# Reading a minibinder's interface with a methyltransferase domain

The surface covered here is an exposed strand, a neighbouring helix and the chain's tail in a methyltransferase domain-containing protein from Bradyrhizobium. All structures and outcomes come from computation, with nothing measured experimentally.

Target: MNFVRRVKRKFFRPRQVIEGYEDPELVETIFLKTINHTPQGGWPLVSAIKTVLDFGGGAGLHYKIARQQSPDIRWAVVETPAMVQRAKELATDKLMFFEDIESAAAWLGSVDLMHSNGAIQYVPDALATIRTLCSVRPTTGILLERRSVLLS

Starting 89-residue binder: MEEVEYDITIIFGPAEEDKENGYKIIPVKVTINGKEYIFKFYFKIEDKKLKYKSEANEKNDEIEELAFEIAFFDSIYEELLEELLEEEE

Predicted starting complex, target first:
Amino acid sequence: MNFVRRVKRKFFRPRQVIEGYEDPELVETIFLKTINHTPQGGWPLVSAIKTVLDFGGGAGLHYKIARQQSPDIRWAVVETPAMVQRAKELATDKLMFFEDIESAAAWLGSVDLMHSNGAIQYVPDALATIRTLCSVRPTTGILLERRSVLLS
Amino acid sequence: MEEVEYDITIIFGPAEEDKENGYKIIPVKVTINGKEYIFKFYFKIEDKKLKYKSEANEKNDEIEELAFEIAFFDSIYEELLEELLEEEE
């Protein structure tokens, strides 16, 4: 089995539901880190991007950074029910939280950018999730993952 | 056993159009630990069938399969499904 085949199988195979992201203490920790974050540096966005669907975006950390350069950007975060419940007090006409991808896409109207940083590695079926994300037909997508793979 | 970290980035779109030949073109770039795999997928529907071709900077069947799925589902899947499910009224 070559390296690339192992990477696909290791990173995109179904996994069990990750209960830690519904843990109230973890949710609160993520929330507090987000509201206390002082943005440093910039978001490498093209000025033409007006709508972002942020899969697994927590309490909106990347929106907080992106709005410094694109103040009119509309940002829909897709997260777990526990995170949505905690972060919904941060919602505005530009930032909103949803429990499912289709609701987020409907709120945006059209999705200029599909963004996910570090969340797909924790879903039960990464490929099914990617297919669902693509089904809302984003103009452009950026998916970033960091994975630990055991070599045997 | 040794644990090894991998950074994987997937960038896809925006779709382009080859109006002369009727193809929708989807660029996909998959980067694994700094190594870039760059694809373009060409799709069109003819006679209720998907016609496609691809370009890649380096041959890699497994990464190309992933990139193809992203490009296919992002661009032409729903159109193909509608074409196949079309019925006479």

The binder's first strand pairs with target Gly141, Leu143 and Glu145, while its first helix rests against target Ile130, Arg131 and Cys134. Each step makes substitutions in the incumbent, the best binder so far, and is compared with it.

## Met1→Glu, Tyr6→Ile, Phe73→Met

Q: Is this variant predicted to bind less well than the incumbent?

A: No, better, and it becomes the incumbent. Terminal Glu1 only grazes the target. Loop residue Ile6 keeps tyrosine's backbone hydrogen bond to target Arg147 and its packing on Val149, but loses Phe11. In the first helix, Met73 adds target Ile130 to Arg131. Flexible methionine may fit that surface better, though the substitutions share the credit.

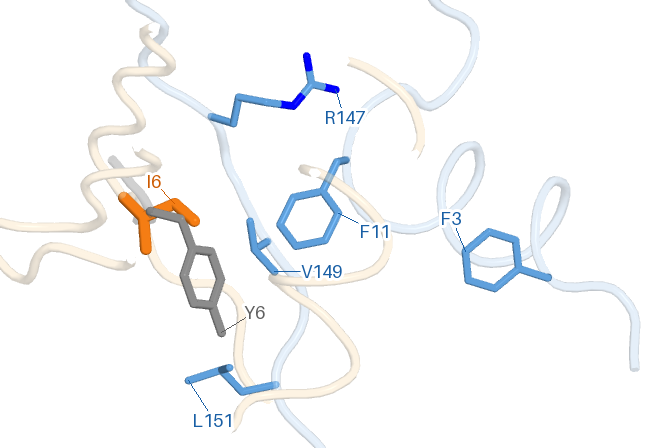
Tyr6→Ile near target Phe11, Arg147 and Val149, with the old side chain gray, the new orange and target residues blue. Each close-up shows one of several predicted models, with close polar atoms joined by dashes; a bond that most other predictions lack is treated as absent in the text.

## Glu1→Ser, Val4→Leu, Ile6→Ala, Ile11→Asp

Q: Do these substitutions favour or disfavour complex formation in the model?

A: They strongly disfavour it, leaving no reliable placement. Alanine shrinks the loop side chain that lay on target Val149, and Asp11 puts charge where the strand met hydrophobic target Ile142. Either could hurt, and the changes at 1 and 4 cannot be excluded.

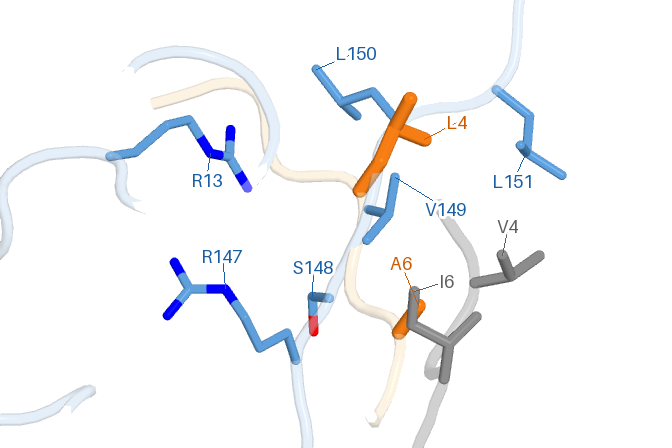
Ile6→Ala and Val4→Leu, overlaid on the earlier pose near target Val149 and Leu151.

## Ile8→Trp, Ile11→Thr, Glu65→Leu

Q: Is the predicted effect on binding a gain, a loss or neutral?

A: A large loss, with no trustworthy pose. Strand residues Ile8 and Ile11 lay against target Phe11 and Ile142 respectively, and helical Glu65 against target Phe3. Tryptophan may crowd the pairing, while threonine offers less hydrophobic surface.

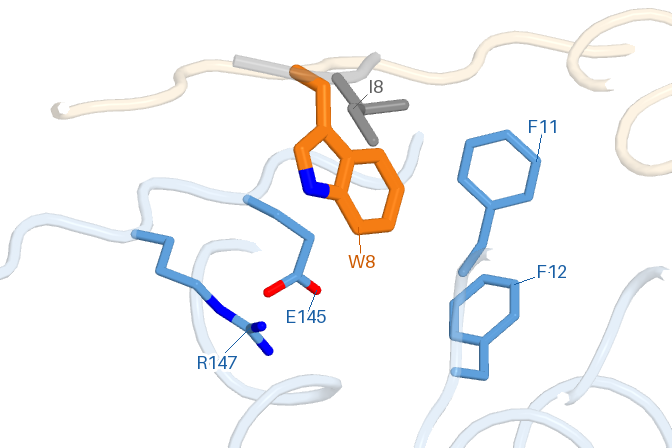
Ile8→Trp near target Phe11, Glu145 and Arg147.

## Ile76→Tyr

Q: Should we expect Ile76→Tyr to bind less well than the incumbent?

A: No, it is predicted to bind better and takes over. This loop position keeps its packing on target Arg137 and now reaches Ser135. A broad ring with a polar tip plausibly suits this polar patch.

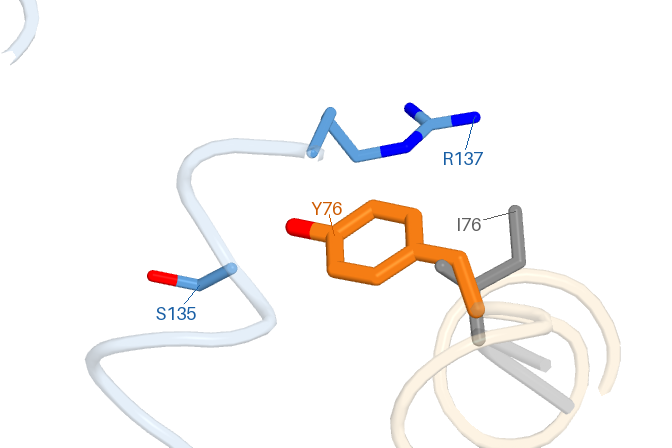
Ile76→Tyr beside target Ser135 and Arg137.

## Asp7→Glu

Q: Is modelled complex formation favoured or disfavoured by Asp7→Glu?

A: Neither, so the incumbent stays. Both acids form a salt bridge from the first strand to target Arg146. The longer glutamate adds packing there, without evident benefit.

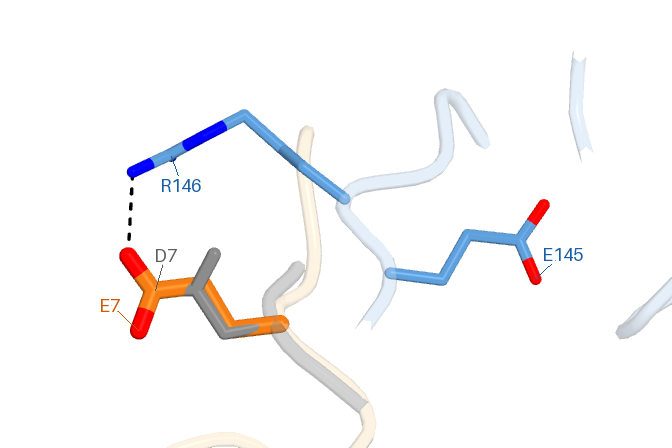
Asp7→Glu beside target Glu145 and Arg146.

## Glu5→Tyr, Ile8→Pro, Glu65→Asn, Glu78→Lys

Q: Would you label this a gain, a loss or neutral for computed binding?

A: A large loss, and the binder's position becomes uncertain. Proline lacks the amide hydrogen used in strand pairing, a likely problem opposite target Glu145. Lys78, in the second helix, also reverses the charge that paired with target Arg131. The changes at 5 and 65 replace further interface residues, so blame is unresolved.

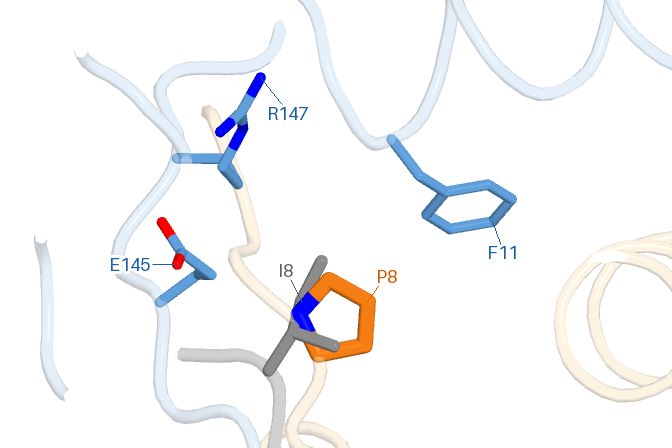
Ile8→Pro, overlaid on the earlier pose near target Phe11, Glu145 and Arg147.

## Glu36→Val

Q: Is Glu36→Val predicted to weaken binding?

A: No, it does about as well, and the incumbent remains. Neither side chain at this fourth-strand position makes lasting contact with the target.

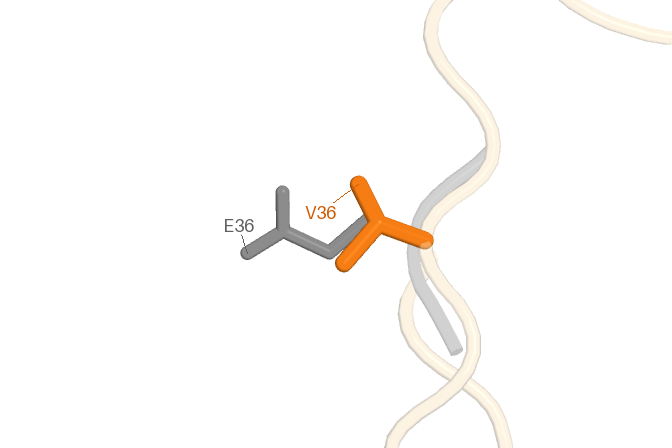
Glu36→Val, with no target residue close enough to draw.

## Glu5→Phe, Glu62→Gln, Glu65→Asp

Q: Is the predicted complex favoured or disfavoured by this trio?

A: Neither, and it is not kept. In the loop, Phe5 trades a hydrogen bond to target Ser148 for packing. Helix positions 62 and 65 lose salt bridges to target Lys10 and Arg6. Those bridges may matter little, or the ring may compensate.

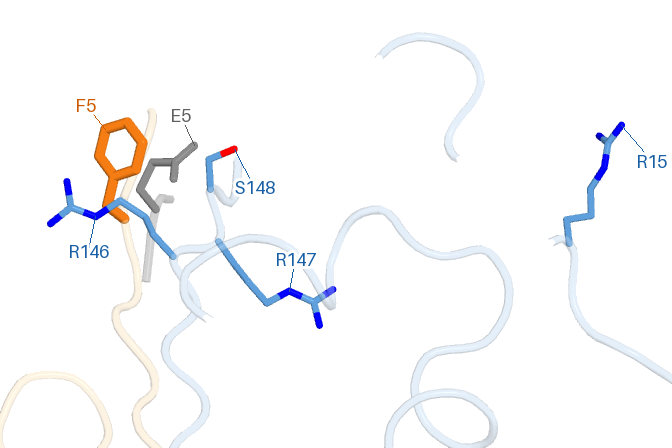
Glu5→Phe near target Arg146 and Ser148.

## Glu3→Met

Q: Is Glu3→Met a gain, a loss or neutral in predicted binding?

A: Neutral, so the incumbent holds. This loop residue extends its packing from target Leu150 to Ser148 and Val149. More contact does not necessarily make a better design.

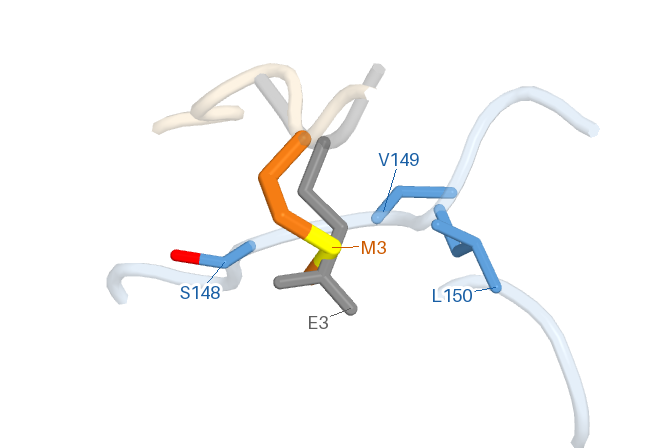
Glu3→Met beside target Ser148, Val149 and Leu150.

## Glu3→Asp, Ile6→Asp, Phe12→Trp, Glu69→Arg

Q: Does the model have this variant binding less well than the incumbent?

A: No, better, making it the new incumbent. Asp6 adds a salt bridge to target Arg147. Strand residue Trp12 keeps phenylalanine's contacts with target Met114, Cys134 and Gly141 and adds Ile142 and Leu143. Asp3 leaves target Leu150, and helical Arg69 gives up the bridge to target Arg131.

The pose shifts, releasing binder residues 2 and 4 from the target's tail while binder Ile8 gains target Leu151. Charge pairing and fuller hydrophobic coverage are plausible reasons for the improvement, but neither is isolated.

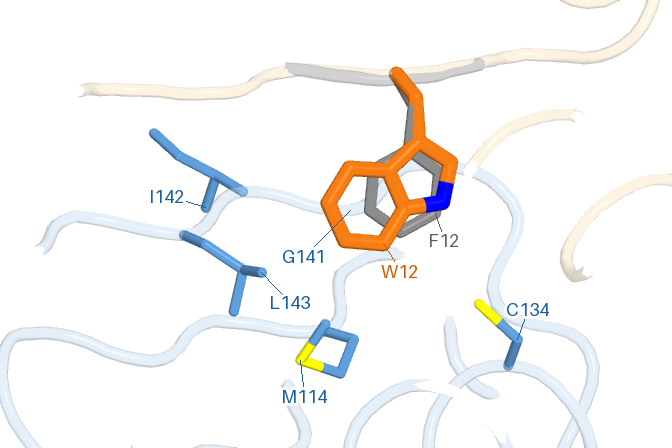
Phe12→Trp among target Met114, Cys134, Ile142 and Leu143, with the old binder overlaid on the new pose.

## Glu86→Phe

Q: Does Glu86→Phe favour or disfavour the computed complex?

A: Neither, and it is dropped. This second-helix position has no consistent target partner before or after, apparently leaving the ring nothing to contribute.

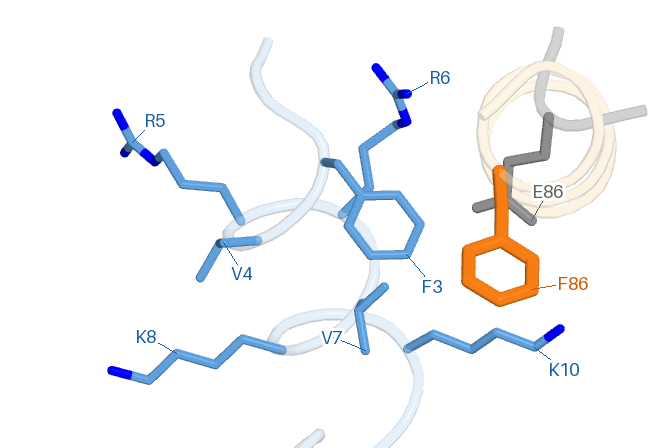
Glu86→Phe with target residues including Phe3, Val7 and Lys10.

## Asp6→Tyr, Thr9→Ala, Trp12→Phe, Ala15→Pro

Q: Is the binding prediction a gain, a loss or neutral?

A: A large loss. The pose shifts, and Tyr6 gains packing but forfeits the bridge to target Arg147. Strand residues Ala9 and Phe12 both lose target Ile142, while loop position 15 still just brushes target Thr139. This fits a preference for Asp6 and Trp12 without proving either.

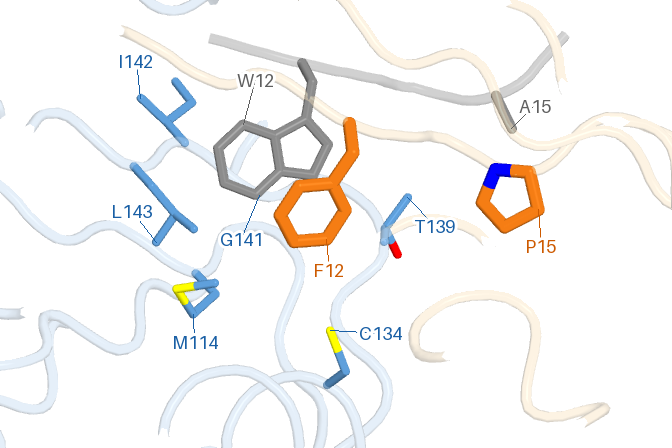
Trp12→Phe and Ala15→Pro near target Met114, Thr139 and Ile142.

## Ile8→His, Ile70→Tyr, Glu78→Asp, Glu82→Gln

Q: Is this variant expected to bind less well than the incumbent?

A: Yes, far less well. In a shifted pose, His8 keeps its backbone bond to target Glu145 but exchanges target Leu151 for Leu150. Shorter Asp78 loses the bridge to target Arg131. Helical Tyr70 gains packing on target Ile130 and Leu143, though its bulk might displace the binder. Position 82 remains out of contact.

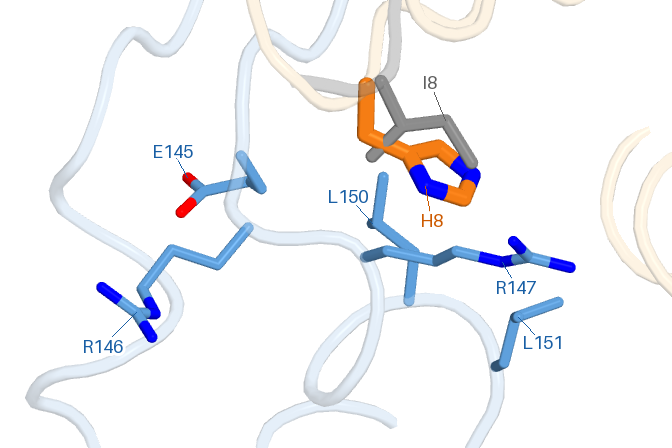
Ile8→His near target Glu145, Arg147, Leu150 and Leu151.

## Glu5→Gln, Glu78→Arg, Glu79→Met, Glu86→Arg

Q: Is complex formation predicted to be favoured or disfavoured?

A: Disfavoured. As the pose moves, Gln5 retains hydrogen bonds to target Ser148 but loses packing. Arg78 swaps the bridge to target Arg131 for a bond to target Pro138's backbone, and Met79 and Arg86 find no stable partner. Removing four acids probably suits this arginine-rich surface poorly.

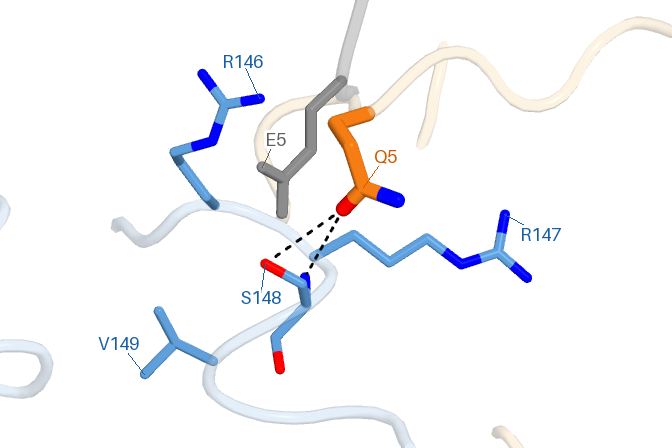
Glu5→Gln near target Arg146 and Ser148.

## Leu66→Asn, Met73→Leu, Glu78→Lys

Q: Does modelled binding show a gain, a loss or no change?

A: A large loss, without a dependable pose. Polar asparagine replaces a first-helix residue that packed on target Leu150 and Leu151. Branched leucine may not reproduce Met73's fit against target Leu127, Ile130, Arg131 and Cys134, and Lys78 could repel Arg131.

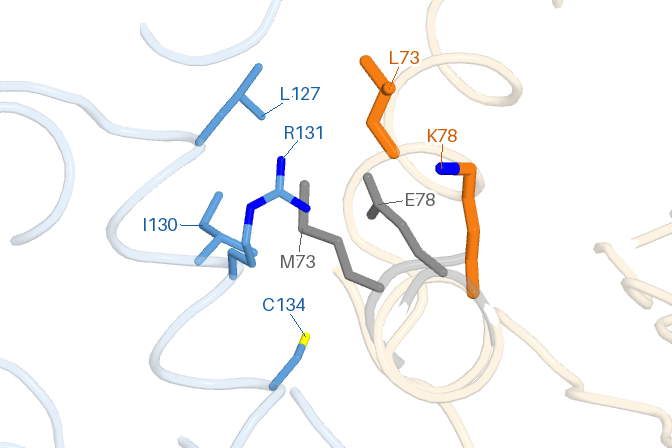
Met73→Leu and Glu78→Lys, overlaid on the earlier pose near target Leu127, Ile130, Arg131 and Cys134.

## Glu5→Ile, Gly13→Glu, Pro14→Ala, Glu83→Lys

Q: Is predicted binding weaker than the incumbent's?

A: Yes, much weaker, with no settled placement. Isoleucine's side chain cannot hydrogen-bond to target Ser148, but the variant carrying Phe5 tolerated that. Replacing Gly13 and Pro14 may instead reshape the loop beside target Thr139. Glu83 had no regular contact.

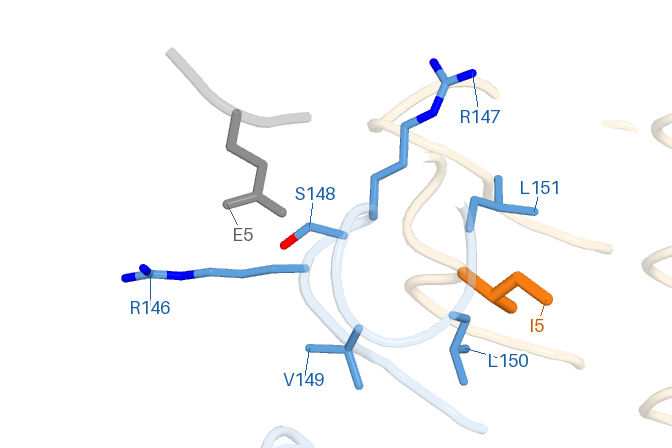
Glu5→Ile, overlaid on the earlier pose near target Arg146 and Ser148.

## Asp6→Tyr, Asp47→Asn, Leu66→Val, Leu85→Ile

Q: Do these substitutions favour or disfavour the modelled complex?

A: They disfavour it. The pose shifts, Tyr6 again sacrifices the bridge to target Arg147, and smaller Val66 loses target Leu150 and Leu151. Positions 47 and 85 stay out of contact, making the other two the likelier causes.

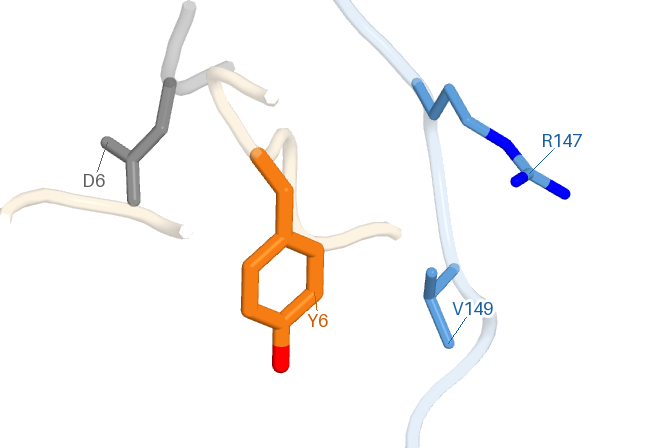
Asp6→Tyr beside target Arg147 and Val149.

## What this target wants

The best design carries Glu1, Asp3, Asp6, Trp12, Arg69, Met73 and Tyr76. Its predicted binding is far better than the starting design's, and its interface is confidently modelled.

Final binder: EEDVEDDITIIWGPAEEDKENGYKIIPVKVTINGKEYIFKFYFKIEDKKLKYKSEANEKNDEIEELAFRIAFMDSYYEELLEELLEEEE

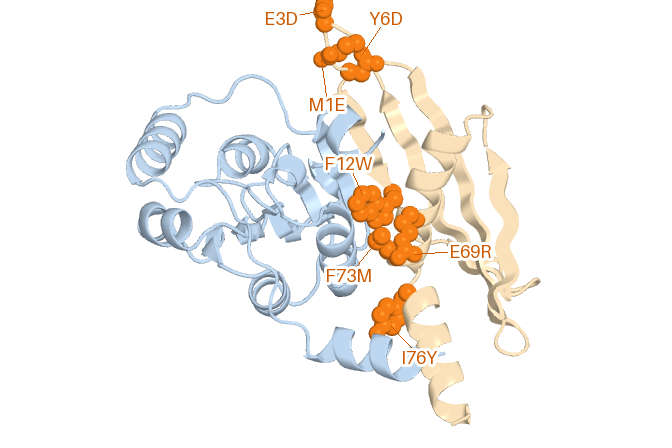
The final complex, with the target pale blue, the binder pale orange and side chains changed from the start as orange spheres.

The predictions favour a binder strand whose positions 8, 10 and 12 pair with target Glu145, Leu143 and Gly141. They favour isoleucine at 8 and 11, and a large aromatic at 12 covering target Met114 and Leu143. In the binder's first helix, Leu66 supplies hydrophobic cover for the target's tail, and flexible Met73 does the same for the target's helix.

They also favour acids facing arginines: binder Asp6 with target Arg147, and binder Glu78 with target Arg131. Tyr76 is the only improvement shown in isolation, although it is not among the final pose's main contacts. Most other preferences are inferred from combined substitutions.

The predictions argue against proline or bulky rings at 8, polar residues at 11, smaller or polar residues at 66, and a shortened or positive side chain at 78.